# Side-chain substitutions in a minibinder against a Neisseria zinc transporter protein

The starting design was an 89-residue helical minibinder directed at a zinc ABC transporter ATP-binding protein from Neisseria.

Target sequence: MIRTIGRCLALAAALQNAPDFVLLEQVFAPEADIFCFAFLPVQKPFRLKCDLVYGQIISSSEHWTAAETAALEAAVNRIAEKMFQTAR

Starting binder sequence: QLFRRFSRRARRFLRRNFGDPSAEAFFRMLFDDEEVQEIFEKHPDLIAQMLLRAAGKLRSLRKSLSEEEYEEAMQALAEDLKEVIREFP

Computed backbone of the complex, before any changes:
Amino acid sequence: MIRTIGRCLALAAALQNAPDFVLLEQVFAPEADIFCFAFLPVQKPFRLKCDLVYGQIISSSEHWTAAETAALEAAVNRIAEKMFQTAR
Amino acid sequence: QLFRRFSRRARRFLRRNFGDPSAEAFFRMLFDDEEVQEIFEKHPDLIAQMLLRAAGKLRSLRKSLSEEEYEEAMQALAEDLKEVIREFP
């Protein structure tokens, strides 16, 4: 359980350091941690829930086009791949 | 306690974040590993942000877990973060 939380915390830190992302809010709860970011290329917020390691919007109240979603996923995946280069 | 065998960045981080005994114990578990300290010197801002988020998670867990469950979660999180840090380039 806590092993996946460590990877998600690392991803949240990496996104906060990335120029295309701005941390808006973070919430720590026993069942999940939520990190709300703005993705600047489309200027829309998304949420990273700590039970996912790579590139997927868990919950969003904003409508995202397929192209916007693909751009977000590609950007997050590039950061995650660079960070976790030992993955197969 | 004294921060023997800790690098300068690790000691500075510990001093700035000293005050929560559970977070201090957690940070000491992480920095007791020389490999973790070496990687921390390469990625100081990233790892510091990871550790601060981990401290936030631990504060949340303390409110919902018994002391025994909390100690187990703290140790598991420390091992999780060590493994993550060792994956850094």
């Amino acid at each position: 359980m806590i092993r996946t939380i460590g990877r998600c915390l690392a991803l949240a830190a990496a996104l906060q350091n990335a120029p295309d992302f701005v941390l808006l809010e973070q919430v720590f709860a026993p069942e999940a941690d939520i990190f709300c970011f703005a993705f600047l290329p489309v200027q829309k917020p998304f949420r990273l829930k700590c039970d996912l390691v790579y590139g997927q919007i868990i919950s969003s109240s904003e409508h995202w086009t397929a192209a916007e979603t693909a751009a977000l996923e590609a950007a997050v995946n590039r950061i995650a791949e660079k960070m976790f280069q030992t993955a197969r | 306690q004294l921060f023997r065998r800790f690098s300068r960045r690790a000691r500075r981080f510990l001093r700035r974040n000293f005050g929560d005994p559970s977070a201090e114990a957690f940070f000491r578990m992480l920095f007791d590993d020389e490999e973790v300290q070496e990687i921390f010197e390469k990625h100081p801002d990233l790892i510091a942000q990871m550790l601060l988020r981990a401290a936030g998670k631990l504060r949340s867990l303390r409110k919902s877990l018994s002391e025994e469950e909390y100690e187990e979660a703290m140790q598991a999180l420390a091992e999780d973060l060590k493994e993550v840090i060792r994956e850094f380039p």

The binder met the target mainly through its fourth and fifth helices. On the fourth, Leu46, Gln49 and Met50 lay against an alanine-rich target helix. Binder Arg53 reached target Ala12, Gln16, Phe28 and Phe35, while Lys57 paired with target Asp33. On the fifth, Asp80, Leu81 and Val84 gathered around target Gly6, and Glu87 formed a salt bridge with target Arg7.

All structures and binding effects were computed, and none was measured. Each trial modified the best design then available, termed the parent.

## Trial 1: p.Leu46Met/p.Arg53Val/p.Ser60Tyr/p.Asp80Leu

The predicted change in binding was a large decrease. No reliable complex was obtained, so the new contacts were unknown. The substitutions removed side chains that had hydrogen-bonded to target Gln16 and to the backbone of Phe28 and Gly6, but their individual effects could not be separated.

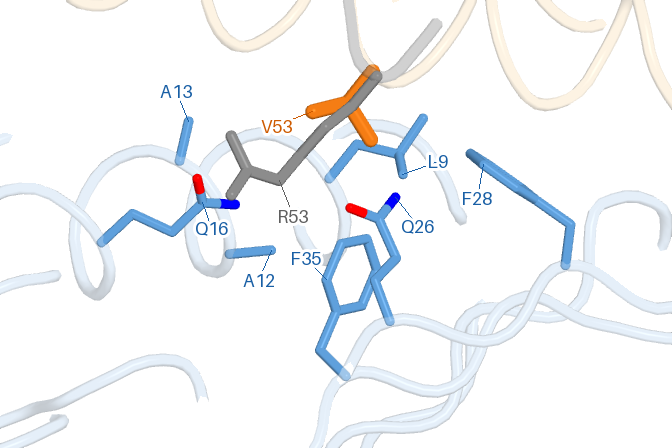
The p.Arg53Val site near target Ala12, Gln16, Phe28 and Phe35, with the old side chain gray, the new one orange and target residues blue. Each close-up shows one of several predicted models, with close polar atoms joined by dashes; only those that persist from model to model count as bonds in the text.

## Trial 2: p.Gly56Asn/p.Leu77His

This variant was predicted to bind far less avidly than the parent, and could not be placed with confidence. Binder Gly56 had only grazed target Phe28, and Leu77 target Ile5. Larger or more polar groups may have fitted poorly beside these nonpolar residues.

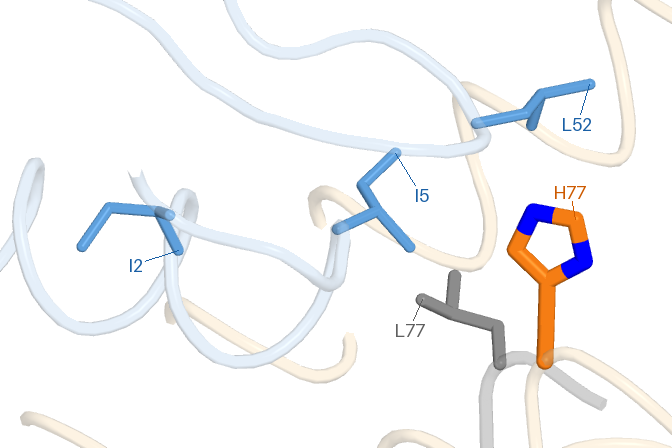
The p.Leu77His site with target Ile2, Ile5 and Leu52.

## Trial 3: p.Gly56Glu/p.Leu81Trp

Computed affinity turned out much lower, and the binding geometry was uncertain. Binder Leu81 had rested on target Gly6, where a close approach between helices may have left little room for tryptophan. Glutamate at 56 could also have crowded target Phe28.

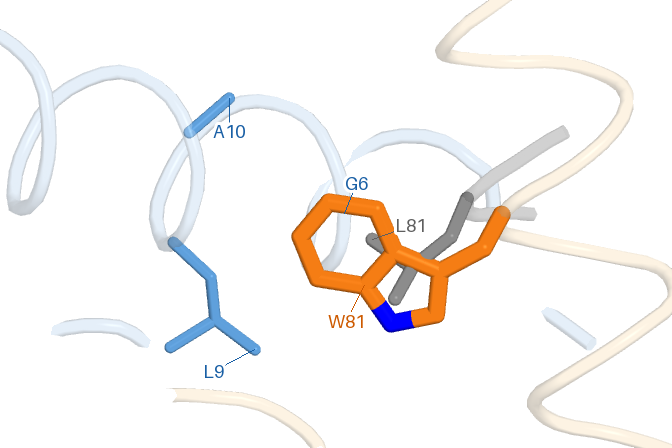
The p.Leu81Trp site with target Gly6, Leu9 and Ala10.

## Trial 4: p.Asp45Asn/p.Ser60Gly

With this pair, predicted binding worsened, and no dependable model emerged. Binder Asp45 had been marginal to target Asn17, whereas Ser60 had touched Phe28 and hydrogen-bonded to its backbone. Glycine may have sacrificed packing or loosened the fourth helix, although neither substitution was tested alone.

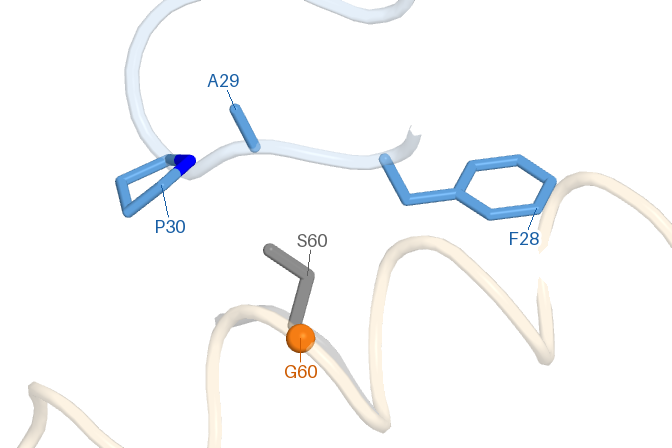
The p.Ser60Gly site with target Phe28, Ala29 and Pro30.

## Trial 5: p.Arg53Tyr

Judged against the parent, this variant's modelled hold was much firmer, and it became the new parent. Tyrosine kept arginine's contacts with target Ala12 and Phe35 and added Ala13, Leu23 and Gln26, while giving up Phe28 and the hydrogen bond to Gln16. Binder Gln49 now also touched Gln16. A flat aromatic ring probably filled this largely nonpolar pocket between helix and strands better than a flexible, charged chain.

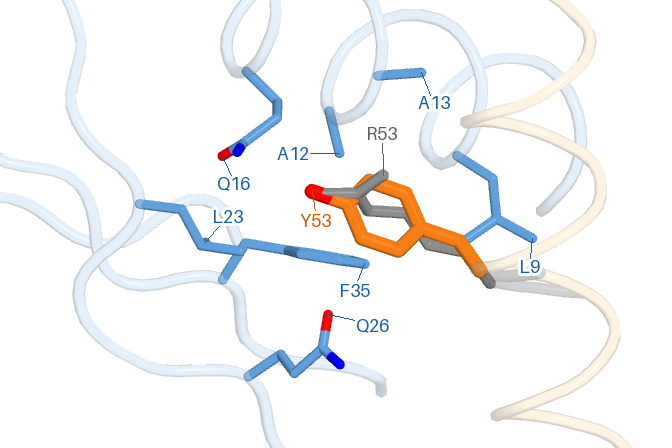
The p.Arg53Tyr site with target Ala12, Ala13, Leu23, Gln26 and Phe35.

## Trial 6: p.Gln49Leu/p.Leu77Val

The computed effect on binding was a decrease. Binder Leu49 touched target Ala13 and Gln16 just as glutamine had, while Val77 lost leucine's faint contact with Ile5 and Leu9. Shortening residue 77 may have weakened packing, but these modest changes did not clearly explain the result.

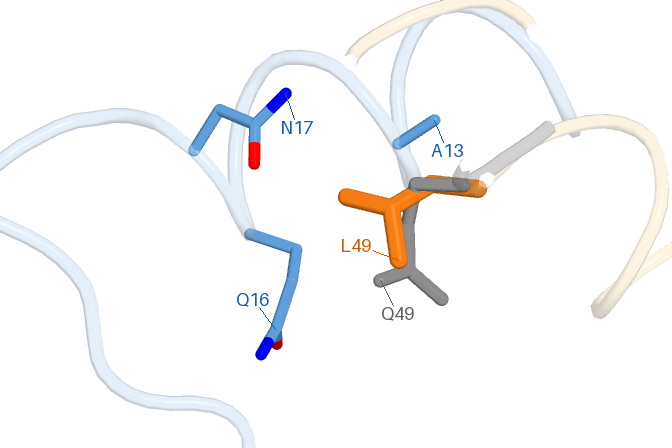
The p.Gln49Leu site with target Ala13, Gln16 and Asn17.

## Trial 7: p.Lys57His/p.Phe88Met

The variant was expected to bind more avidly than the parent, and both substitutions were carried forward. His57 exchanged lysine's salt bridge with target Asp33 for a hydrogen bond, and lay against Ile5 and Leu9 instead of Phe28 and Ala29. Met88 only brushed target Met83, where phenylalanine had packed on Met83 and Phe84. Elsewhere, binder Asp80 gained a hydrogen bond to target Thr4, and Ser60 lost its bond to Phe28. Histidine's combination of ring packing and polarity offered a plausible explanation, though it was not isolated.

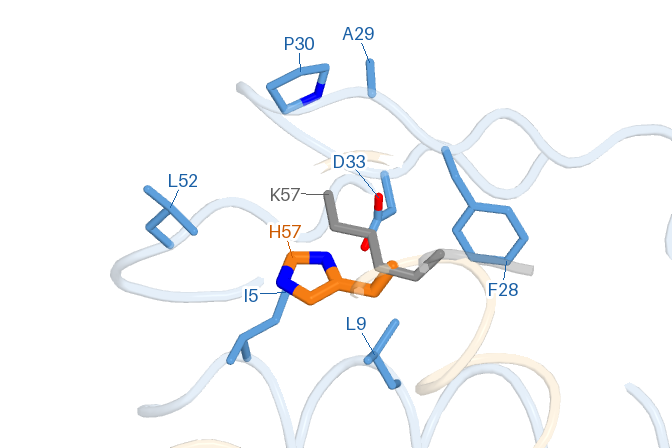
The p.Lys57His site with target Ile5, Leu9, Phe28 and Asp33.

## Trial 8: p.Leu46His/p.Ser64Asp

Predicted affinity was essentially unchanged, and the parent was retained. His46 kept leucine's contacts with target Ala13 and Ala14, adding Met83 and a hydrogen bond to the Ala10 backbone. Asp64 largely withdrew from target Pro30, and binder His57 lost Leu9. Gains and losses may have cancelled.

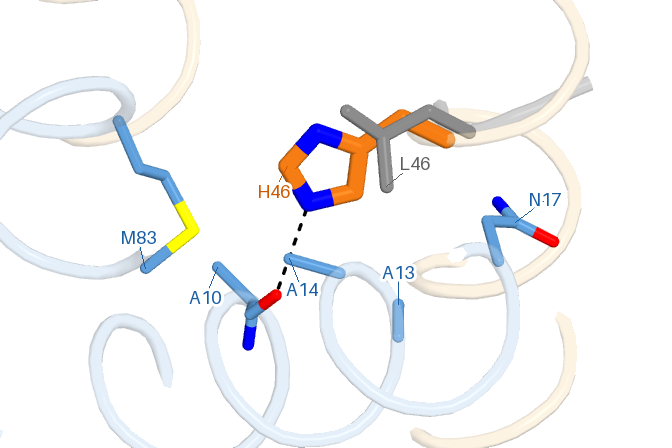
The p.Leu46His site with target Ala10, Ala13, Ala14 and Met83.

## Trial 9: p.Tyr53Leu/p.His57Ser/p.Leu61Ile/p.Asp80Gly

Here, modelled binding worsened sharply, leaving no trustworthy complex. In the parent model, Tyr53 had touched target Ala12, Ala13, Phe28 and Phe35 and hydrogen-bonded to Gln16, and Leu61 had rested on Pro30. Removing both rings along with Asp80's bonds to target Thr4 and Gly6 probably stripped several anchors at once.

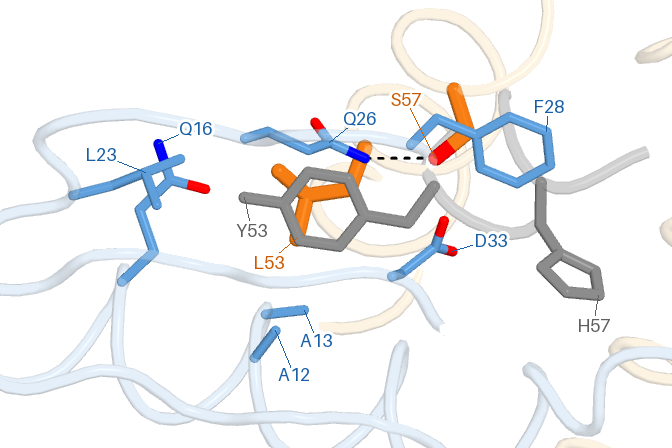
The p.Tyr53Leu/p.His57Ser sites with target Ala12, Gln16, Phe28 and Asp33.

## Trial 10: p.His57Lys/p.Leu77Val

Relative to the parent, the predicted hold was much looser. Lys57 restored the salt bridge with target Asp33 and the contact with Phe28, but left Ile5 and Leu9. Val77 shifted toward target Ile2, and binder Asp80 lost its bond to Thr4. The result was consistent with a preference for histidine at 57, although valine at 77 had also accompanied the decline in trial 6.

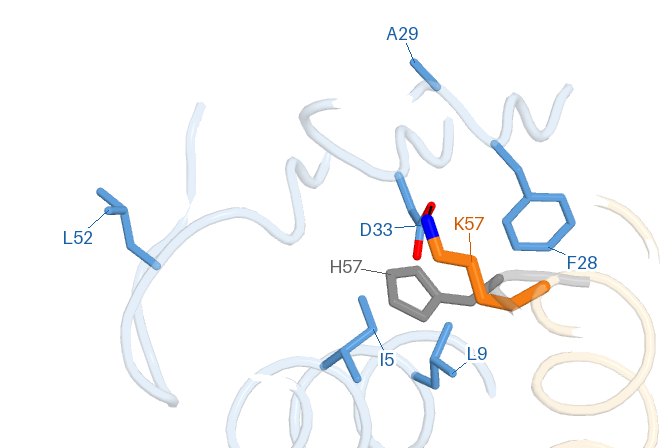
The p.His57Lys site with target Ile5, Leu9, Phe28 and Asp33.

## Trial 11: p.Glu87Asp

No appreciable change in binding was predicted, and the parent stood. The shorter aspartate lost the salt bridge with target Arg7 and merely grazed Met83. That ion pair therefore appeared to contribute little, as is common for charges exposed to solvent.

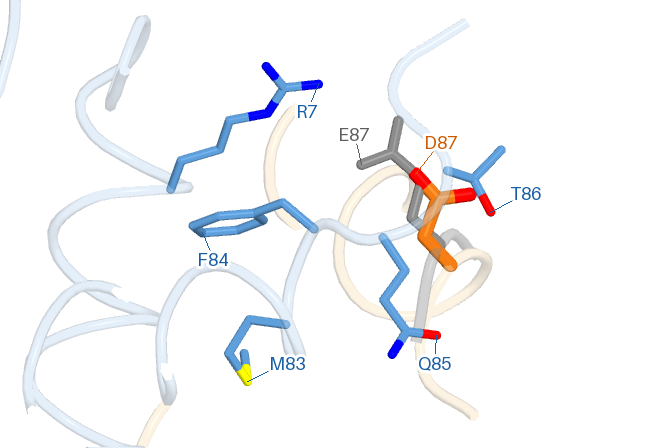
The p.Glu87Asp site with target Arg7, Met83 and Phe84.

## Trial 12: p.Tyr53Phe/p.Leu61Ile

This variant was predicted to bind about as well as the parent and was not adopted. Phe53 lacked the hydrogen bond to target Gln16, but kept the ring's packing and added Leu23 and Gln26. Ile61 touched target Pro30 as leucine had. The ring at 53 thus seemed to matter more than its hydroxyl.

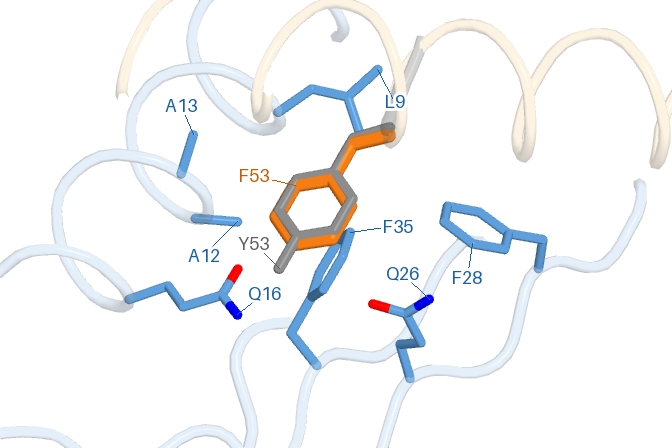
The p.Tyr53Phe site with target Ala12, Gln16, Phe28 and Phe35.

## Trial 13: p.Ser64Ala

Computed affinity remained about level, so the parent was kept. In the loop following the binder's fourth helix, alanine touched target Pro30 as serine had, suggesting that the hydroxyl was dispensable.

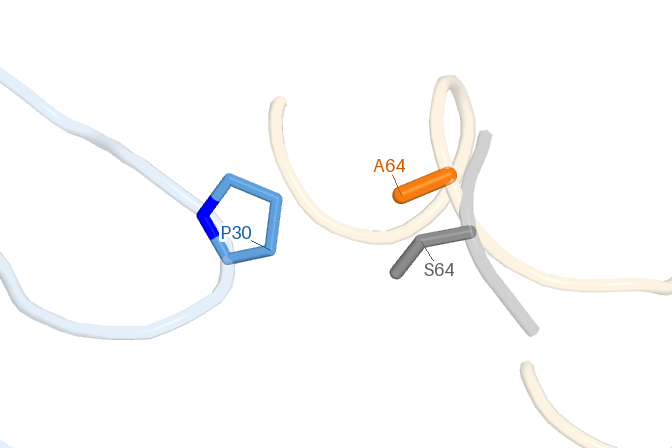
The p.Ser64Ala site with target Pro30.

## Trial 14: p.Ser60Ala

Predicted binding held steady, without displacing the parent. Alanine preserved serine's packing on target Phe28 and Ala29. Ser60 had already lost its backbone hydrogen bond, so a small, helix-favoring side chain apparently sufficed.

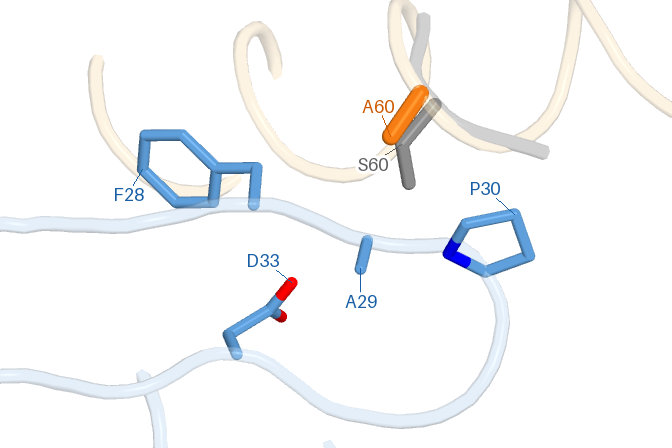
The p.Ser60Ala site with target Phe28, Ala29 and Pro30.

## Trial 15: p.Ser64Phe

The modelled hold was neither firmer nor looser than the parent's, and the substitution was set aside. Despite its size, phenylalanine reached only target Pro30, as serine had. Position 64 probably lay at the open rim of the interface.

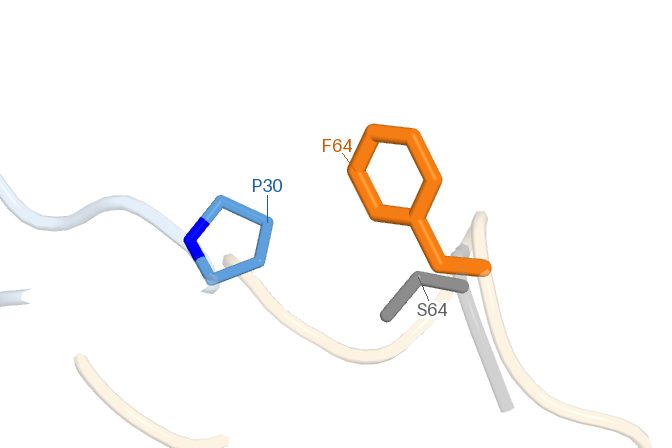
The p.Ser64Phe site with target Pro30.

## Trial 16: p.Asp80Gln/p.Met88Ser

The predicted effect on binding was negligible, and the parent remained. Gln80 lost the hydrogen bond to target Thr4, but still packed there and bonded to the Gly6 backbone. Ser88, like methionine, made only glancing contact around target Met83. Position 80 seemed to need hydrogen bonding more than charge.

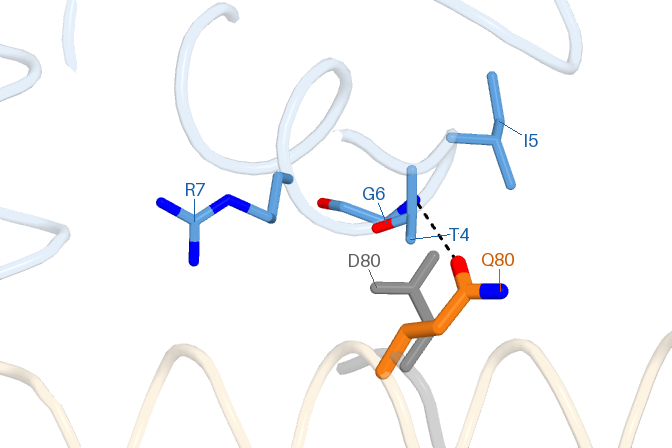
The p.Asp80Gln site with target Thr4, Ile5, Gly6 and Arg7.

## Trial 17: p.Leu46Val/p.Tyr53Phe/p.Ser64Asn/p.Leu81Ala

This variant was expected to bind more avidly, and it replaced the parent. Val46 added target Asn17 to its contacts with Ala13 and Ala14, and Phe53 again traded the Gln16 bond for Leu23 and Gln26. Asn64 and Ala81 no longer steadily touched target Pro30 and Gly6, respectively. Binder Met50 now reached Gly6, and Asp80 gained a bond to the Ile5 backbone. Smaller residues at 46 and 81 may have let the helices settle more closely, but no single substitution could be credited.

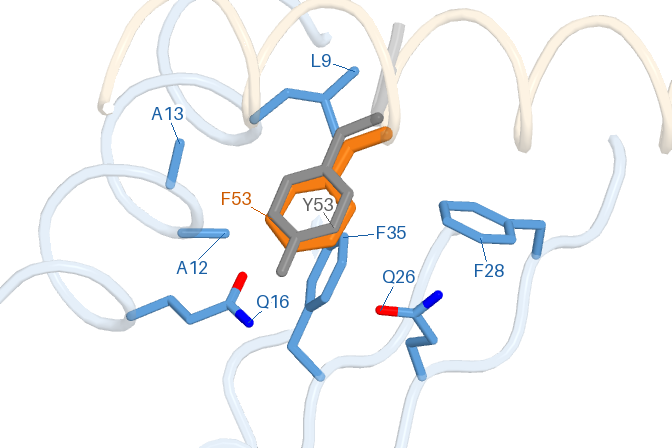
The p.Tyr53Phe site with target Ala12, Gln26, Phe28 and Phe35.

## Trial 18: p.Phe53Ile/p.Ala54Lys/p.Gly56Ala/p.Pro89Val

Predicted affinity fell steeply, and the binder's placement was uncertain. Isoleucine removed the ring from the pocket, while lysine and alanine added bulk where the binder had skimmed target Leu9 and Phe28. Pro89 had touched target Gln85. Ring loss and crowding were both plausible causes.

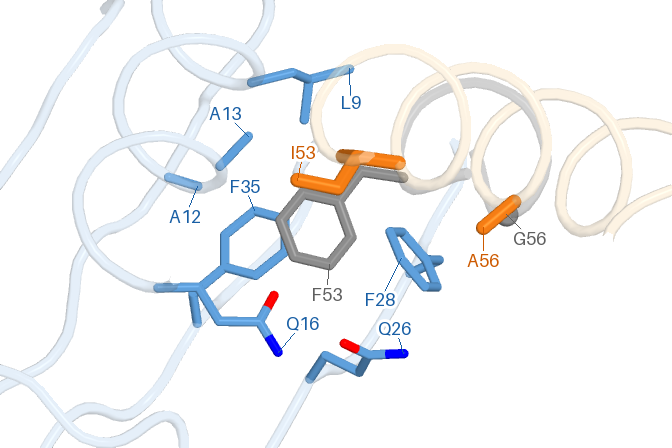
The p.Phe53Ile/p.Gly56Ala sites, overlaid on the parent's pose, with target Ala12, Phe28 and Phe35.

## Trial 19: p.Val46Ile/p.Phe53Gly/p.Leu77Val/p.Asp80Leu

With these substitutions, computed binding worsened greatly, and no credible complex was found. Glycine could not fill Phe53's pocket, and leucine could not reproduce Asp80's hydrogen bonds to target Thr4, Ile5 and Gly6. These losses probably outweighed the milder changes at 46 and 77, though none was isolated.

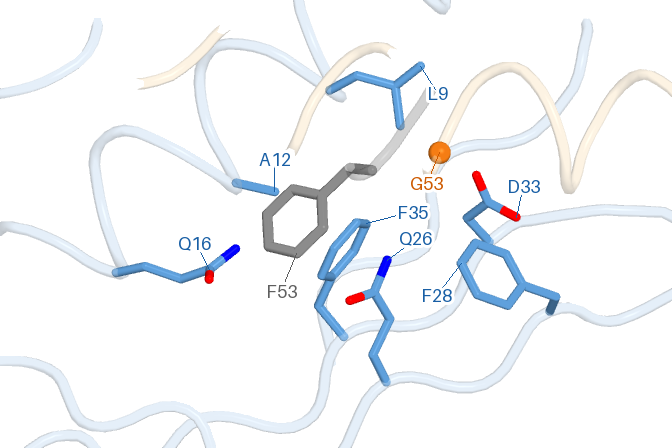
The p.Phe53Gly site with target Ala12, Gln26, Phe28 and Phe35.

## The resulting design

The best design came from trial 17 and differed from the start by p.Leu46Val/p.Arg53Phe/p.Lys57His/p.Ser64Asn/p.Leu81Ala/p.Phe88Met. It was predicted to bind far better than the starting design, through a confidently modelled interface.

Final binder sequence: QLFRRFSRRARRFLRRNFGDPSAEAFFRMLFDDEEVQEIFEKHPDVIAQMLLFAAGHLRSLRKNLSEEEYEEAMQALAEDAKEVIREMP

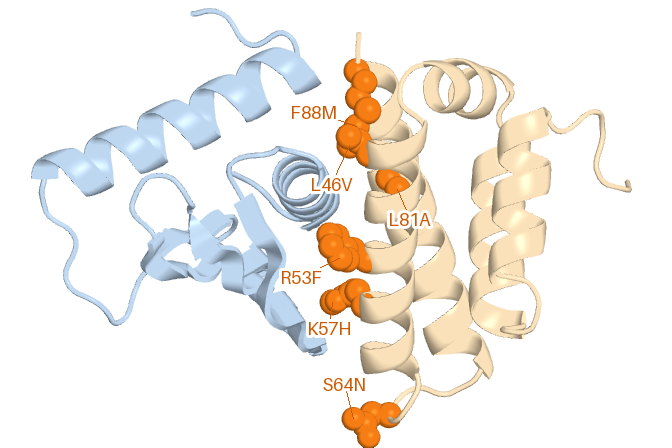
The final complex, with the target pale blue, the binder pale orange and side chains that differ from the start as orange spheres.

## What the predictions favor

The predictions most clearly favored an aromatic ring, tyrosine or phenylalanine, at binder position 53, among target Ala12, Ala13, Leu23, Gln26, Phe28 and Phe35. They also supported histidine at 57, bonding to target Asp33 beside Ile5, and a hydrogen-bonding aspartate or glutamine at 80, near target Thr4 and Gly6. Binder Val46, Gln49, Met50 and Val84 completed the packing along the target helix, and serine or alanine served at 60. Positions 64, 87 and 88 tolerated the alternatives tried.

Predicted binding fell whenever a variant carried an aliphatic residue or glycine at 53, replaced Gly56 or Leu77, or removed the polar group at 80. Tryptophan at 81 and glycine at 60 also accompanied declines. Because all of these came with other substitutions, they remain grounds for caution rather than isolated effects.